Student: The target is a CENP-V/GFA domain-containing protein from Roseobacteraceae.

Target sequence: MSDTCKLSCTCGQMQWHIKAGADGRHLICYCPDCQTGTRHLGKQDSYLTDGGTQIFQTTPDNFVIDQGAEHLGLMRLGPKGLFRWYATCCDTPIANTLPSPTLPFVGAVLPAGTDHFGRATCHANTDSATKKIRQRGVPGAVYSLFWRAAKALISGKDKLRPFFNPDKTPVVAPKVLTLEERNSARP

Starting minibinder: DFFFFSKKTLLFFLKLFAENFLDEDELKKLMKYAKKLSKKEVFYFTVEAFQDFFSGDIEKFIKKINQ

In silico complex, binder last:
């Protein structure tokens, strides 16, 4: 059983945690979009390793904002992209969610070198990594995601907070990057 | 071991995921295509969809439903 994973933005004004014992999977995603999002925020040095983003994929009931929620921001790389949540006070990545809360899903973004959840069991989209890295563990990650989602739905776990209002809209209006901004940040 | 989920359950999850990115007509085509697949094929089609979406390549995903 893992301890509480406490996380903070770089300036300290926003703090959140992943609950102790949270059901989830530690994965690393090397996809161009994850790299672009982090680079747009200027956080590539502290959040990317070999082009990879450390993610703990879990369900929203395990994700708790402790202070500084007024700094929560939301961006999308394009009009159909993932919801990418960040701390606006210092442009720190926080989490990625689907645009709708109906499938309980949150990818908590972790700083480079995080070992709180042990070694990553999945390396996804490794063709976009900056060095040779073998893709592995993707089917298992998807299966575990479905299993976690099923358990959360059956148990009636909160799918909404902290990211969505009761009407299933996001708590912050998303900013969609212009094509120019997206292309400028592309790795 | 064979997947714990039924084919119906896998299709349910595929639908919940895909509706985030597809309009109503695209989603209907996707589900029609997926219902013809075996249980194992539905799962691996969904794995591909997750990878295509997370890589920002929704067009690959849409092309599969138009075949």
């Amino acid at each position: 059983m893992s301890d509480t994973c406490k996380l903070s933005c770089t300036c300290g004004q926003m703090q959140w945690h992943i609950k102790a014992g949270a059901d989830g999977r530690h994965l690393i995603c090397y996809c161009p979009d994850c790299q672009t999002g982090t680079r747009h925020l200027g956080k590539q040095d502290s959040y990317l390793t070999d082009g990879g983003t450390q993610i703990f994929q879990t369900t929203p009931d395990n994700f708790v904002i402790d202070q500084g929620a007024e700094h929560l921001g939301l961006m999308r790389l394009g009009p159909k992209g993932l919801f990418r949540w960040y701390a606006t006070c210092c442009d720190t990545p926080i989490a990625n969610t689907l645009p709708s809360p109906t499938l309980p899903f949150v990818g908590a973004v972790l700083p480079a070198g995080t070992d709180h959840f042990g070694r990553a069991t999945c390396h996804a989209n490794t063709d976009s990594a900056t060095k040779k890295i073998r893709q592995r563990g993707v089917p298992g990650a998807v299966y575990s995601l479905f299993w976690r989602a099923a358990k959360a739905l059956i148990s009636g776990k909160d799918k909404l907070r902290p990211f969505f209002n009761p009407d299933k809209t996001p708590v912050v209006a998303p900013k969609v990057l212009t094509l120019e901004e997206r292309n400028s940040a592309r790795p | 071991d064979f997947f714990f989920f039924s084919k119906k359950t896998l299709l349910f999850f595929l639908k919940l995921f895909a509706e985030n990115f597809l309009d109503e007509d695209e989603l209907k085509k996707l589900m029609k295509y997926a219902k013809k697949l075996s249980k194992k094929e539905v799962f691996y089609f969904t794995v591909e969809a997750f990878q295509d979406f997370f890589s920002g390549d929704i067009e690959k995903f849409i092309k599969k439903i138009n075949q």

Tutor: All structures and binding effects here are computed estimates that experiments would have to confirm.

Student: What does D1Q+T46S+F54M do to the binder?

Tutor: It is expected to enhance affinity and becomes the baseline. M54 lies against target L82 and F105 as the phenylalanine did, S46 still meets target F146, and position 1 stays free. Flexible methionine may fit more comfortably, but no change is tested alone.

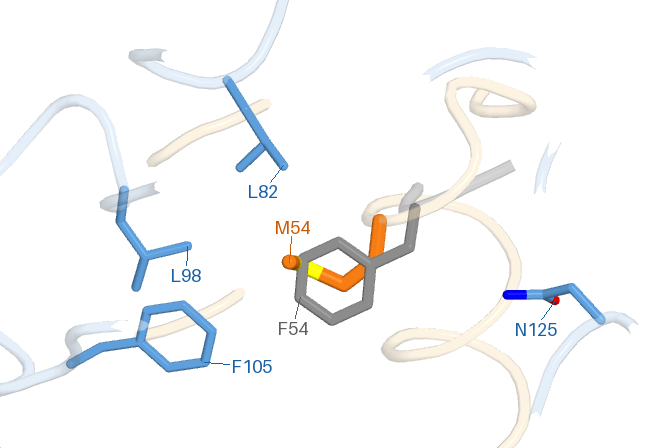
F54M near target L82, L98 and F105, with the old side chain gray, the new one orange and target residues blue. Each close-up shows one of several predicted models, with close polar atoms joined by dashes; some don't hold up in repeat predictions, and the text doesn't count them.

Student: And Q1D+F4P+Y33K?

Tutor: Predicted binding is about the same, so the baseline stays. P4 rests on target Y143, which F4 only grazed, while positions 1 and 33 have no lasting contact either way.

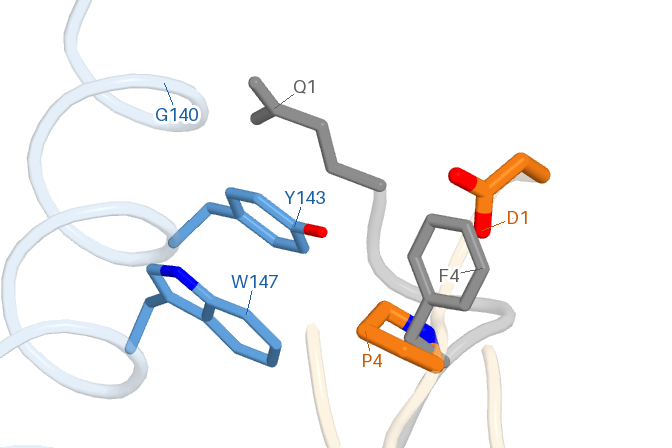
F4P and Q1D, shown with target Y143 and W147.

Student: What about Q1L+N20Y+S55L?

Tutor: This variant is predicted to bind much worse. Binder N20 lay on target L98 and hydrogen-bonded to the S100 backbone. Tyrosine bonds to S100 and T102 but leaves L98. L55 reaches target N125, while M54 loses target F105. The bulkier side chains may unsettle the fit.

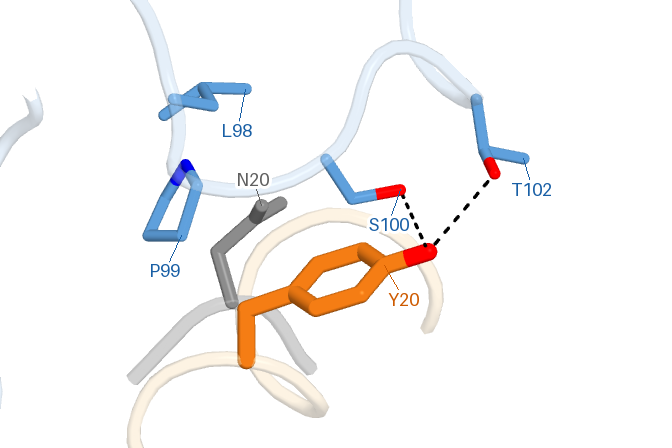
N20Y beside target L98, P99, S100 and T102.

Student: How does F13A+Q51I+S55N fare?

Tutor: It is expected to reduce affinity sharply, and no reliable bound arrangement emerges. In the baseline, F13 covers target L103, F146, A149 and A150, Q51 hydrogen-bonds to target Q135, and S55 touches target C31. Alanine offers little nonpolar surface and isoleucine cannot make that bond, so several losses may combine.

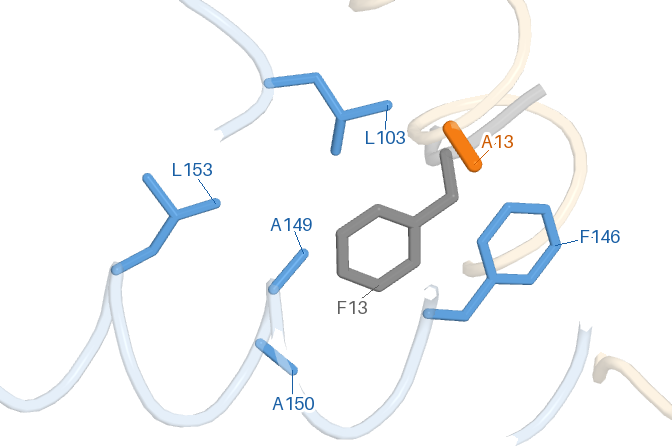
F13A laid onto the baseline's pose, near target L103, F146 and A150.

Student: Then F13L+F17N+F43Y?

Tutor: Predicted binding is far worse, again with no trustworthy placement. Binder F17 sat on target L98 and L103, and F43 on target P139 and Y143. Polar asparagine seems a poor partner for leucines, though the changes cannot be separated.

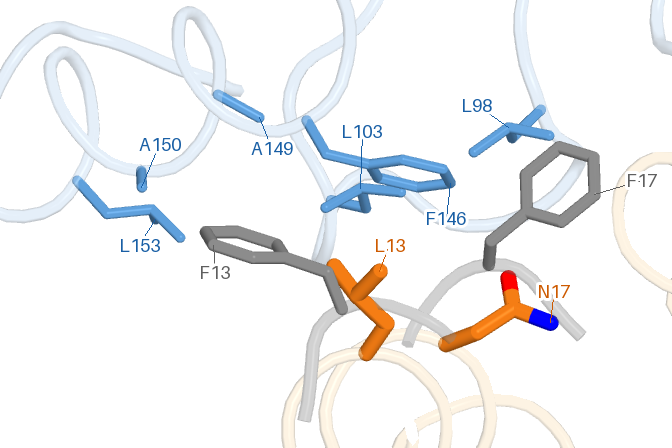
F13L and F17N with target L98, L103 and F146.

Student: What happens with F2V+L10Y+F50M?

Tutor: Expected affinity hardly moves, and the baseline stands. Y10 keeps target F146 and adds Y143. M50 retains target V142 and L145 while trading F105 for F146. Both sites apparently accept other largely nonpolar side chains.

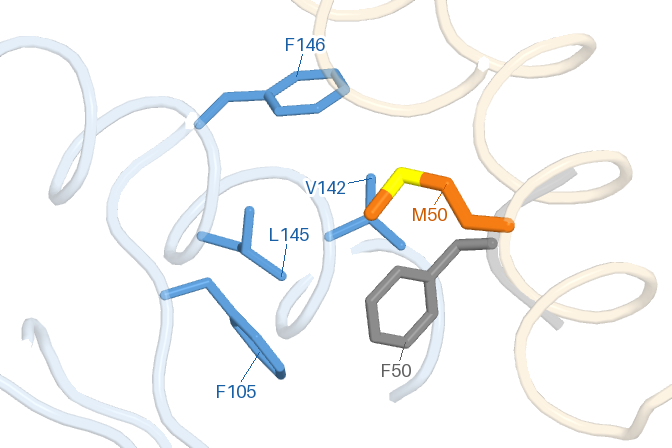
F50M among target F105, V142, L145 and F146.

Student: And L10Q+S46D+M54K?

Tutor: That is expected to reduce affinity greatly. Q10 lets go of target F146, D46 puts a charge against that ring, and K54 leaves target L82 and F105 for C29. Stripping water from charged groups is costly, which probably makes them unsuitable on these oily surfaces.

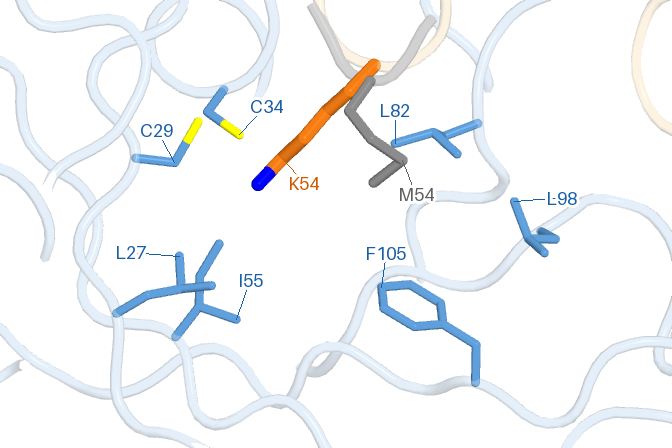
M54K near target C29, L82 and F105.

Student: What of F2W+F21L+Q51M?

Tutor: It is predicted to bind worse. Binder F21 covered target L82 and L98, whereas leucine only brushes K80. M51 keeps target V138 but loses the bond to Q135. Binder F53 picks up both leucines, seemingly without compensating.

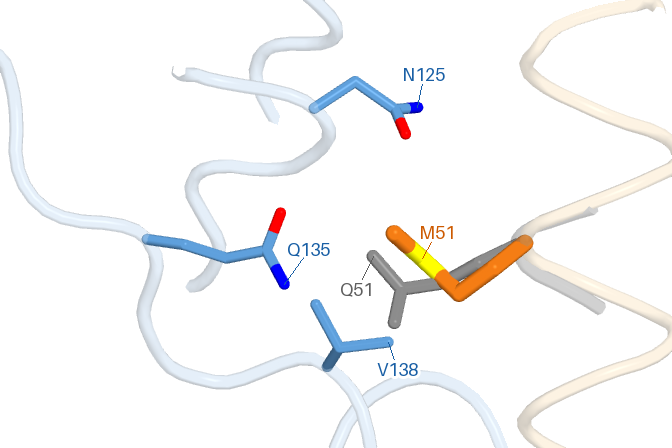
Q51M beside target N125, Q135 and V138.

Student: How about F5D+E19Q+V47M?

Tutor: Expected affinity falls. Binder F5 nestled among target Y143, F146 and W147, and aspartate holds none of them, plausibly the main cost. Q19 loses glutamate's hydrogen bond to target T102, and M47 shifts from target V142 toward V138.

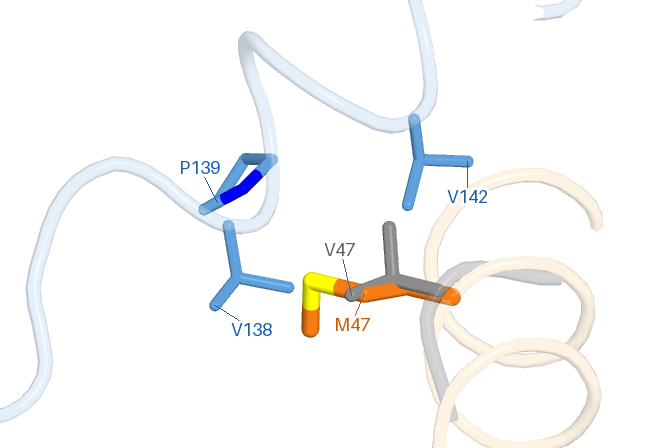
V47M with target V138, P139 and V142.

Student: And Q1R+F13S+F50D?

Tutor: Much worse binding is predicted. S13 keeps only target F146 from phenylalanine's patch, and D50 keeps V142 but loses F105 and L145. Polar groups probably cover this hydrophobic face poorly.

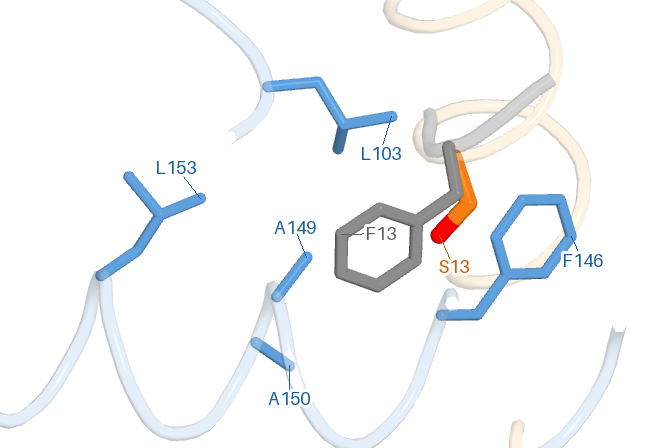
F13S near target L103, F146, A149 and A150.

Student: What does Q1A+F13Y+N20H give?

Tutor: A large drop in expected affinity. Yet Y13 gains a hydrogen bond to the target A150 backbone, and H20 bonds to target S100 and T102. Binder L10 does lose target F146, but the contacts don't readily explain so large a fall.

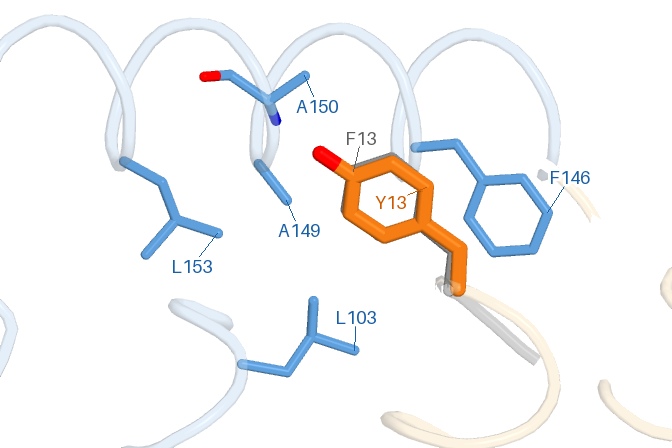
F13Y alongside target L103, F146 and A150.

Student: Next, F13L+L16E+F50V?

Tutor: This is predicted to bind better and becomes the baseline. E16 still lies on target L103 and now hydrogen-bonds to T102. L13 touches just target F146, and V50 meets V142 and F146. Both shrink but stay nonpolar, perhaps easing the fit. So the earlier F13L variant's trouble probably involved F17N or F43Y.

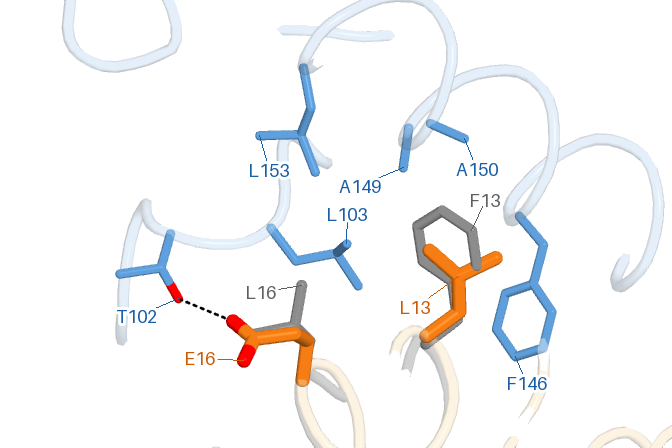
F13L and L16E with target T102, L103 and F146.

Student: From there, F3W+L13H+F21L?

Tutor: It is expected to reduce affinity substantially. L21 slips off target L82 and L98 toward G81 and P99, and H13 sets a polar ring on target F146. Binder E26 gains a salt bridge to target K80, apparently too little to compensate. Both F21L variants lose the same leucines, suggesting phenylalanine's reach matters.

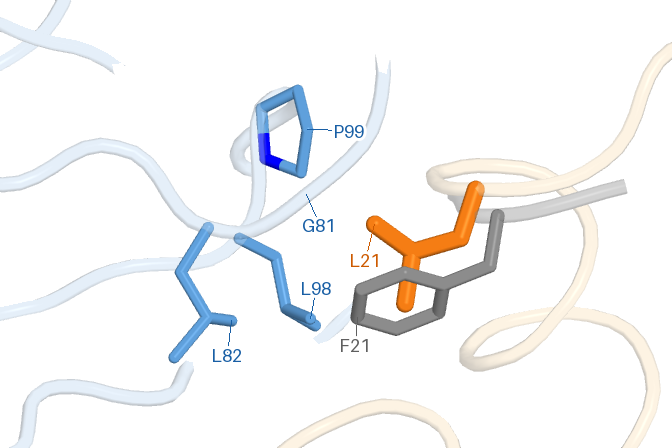
F21L near target G81, L82, L98 and P99.

Student: What about F2H+F4H+S46A?

Tutor: Predicted binding is essentially level, so the baseline remains. A46 meets target F146 just as serine does. H4 gives up target W147, while H2 swaps packing on target Y143 for a backbone hydrogen bond. These terminal positions seem adaptable.

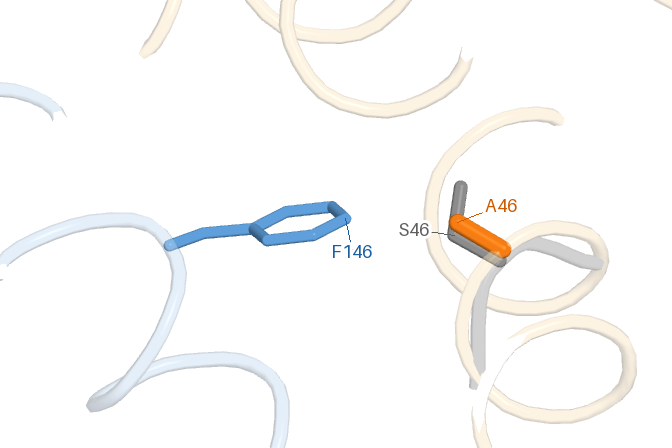
S46A beside target F146.

Student: And F4V+E16L+Q51V?

Tutor: Expected affinity is again about unchanged, and nothing carries forward. L16 loses the bond to target T102, and V51 loses those to N125 and Q135. Meanwhile binder E19 bonds to T102 and V4 makes a backbone bond with target Y143. The lost bonds appear replaceable.

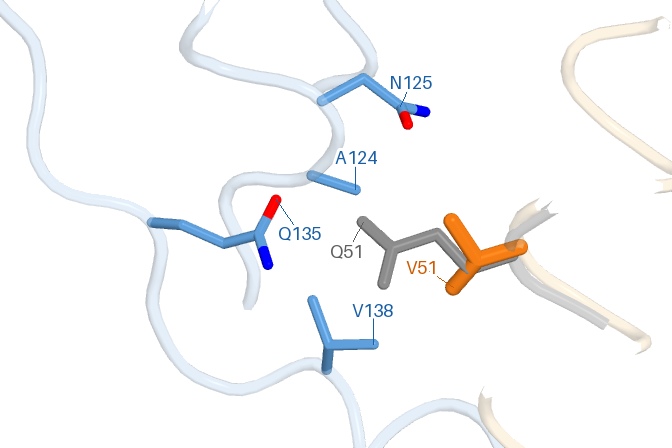
Q51V with target N125, Q135 and V138.

Student: How does F2I+F53L+S55A do?

Tutor: It is expected to enhance affinity, giving a new baseline. A55 rests on target C31 as serine did, I2 loosens its hold on target Y143, and position 53 has no stable contact before or after. The contacts leave the gain unexplained, though alanine generally favors helices.

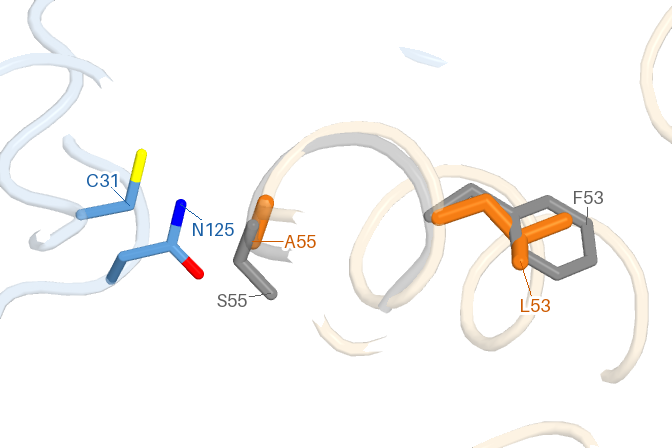
S55A and F53L, shown with target C31 and N125.

Student: And E19Q+Q51F+M54F?

Tutor: That variant is predicted to bind worse. Q19 bonds to target T102, but F51 replaces hydrogen bonds to target N125 and Q135 with plain packing. F54 adds target L145, while binder A55 loses C31 and F21 loses G81. The added rings may crowd this region.

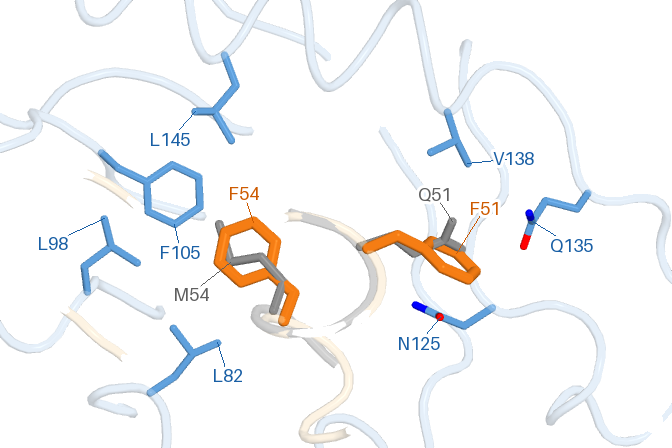
M54F and Q51F near target L82, F105, N125 and Q135.

Student: Which design is best overall?

Tutor: The one combining D1Q+T46S+F54M, F13L+L16E+F50V and F2I+F53L+S55A. It is predicted to bind far better than the start, with a confidently modelled interface.

Final sequence: QIFFFSKKTLLFLLKEFAENFLDEDELKKLMKYAKKLSKKEVFYFSVEAVQDLMAGDIEKFIKKINQ

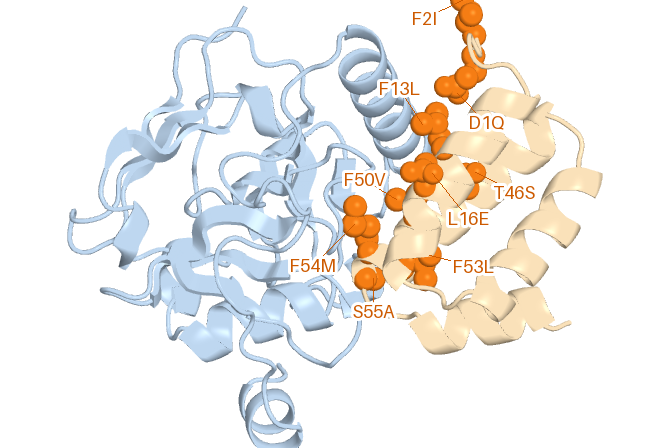
The final complex, target pale blue and binder pale orange, with side chains that differ from the start as orange spheres.

Student: So what does this target want from a binder?

Tutor: The predictions favor nonpolar cover over two patches, though changes always come in groups, so individual roles are inferred. The target's helical face around V142, Y143, F146 and W147, with nearby P139, takes binder F5, L10, L13, F43, V47 and V50, plus a small residue at 46. The loop patch of target L82, L98, L103 and F105 takes binder F17, F21 and M54. Rings are favored at 5, 17 and 21, while smaller or more flexible hydrophobic side chains serve at 13, 50 and 54.

At the edges, the predictions favor compact N20 bonding to the target S100 backbone, and small A55 against target C31. E16 and Q51 suit their partly polar surroundings, although their hydrogen bonds look dispensable. Positions 1 to 4 seem tolerant. The things to avoid are charged or strongly polar groups on the hydrophobic patches, leucine at 21, and bulky replacements at 20, 51 or 55, even when they add contacts.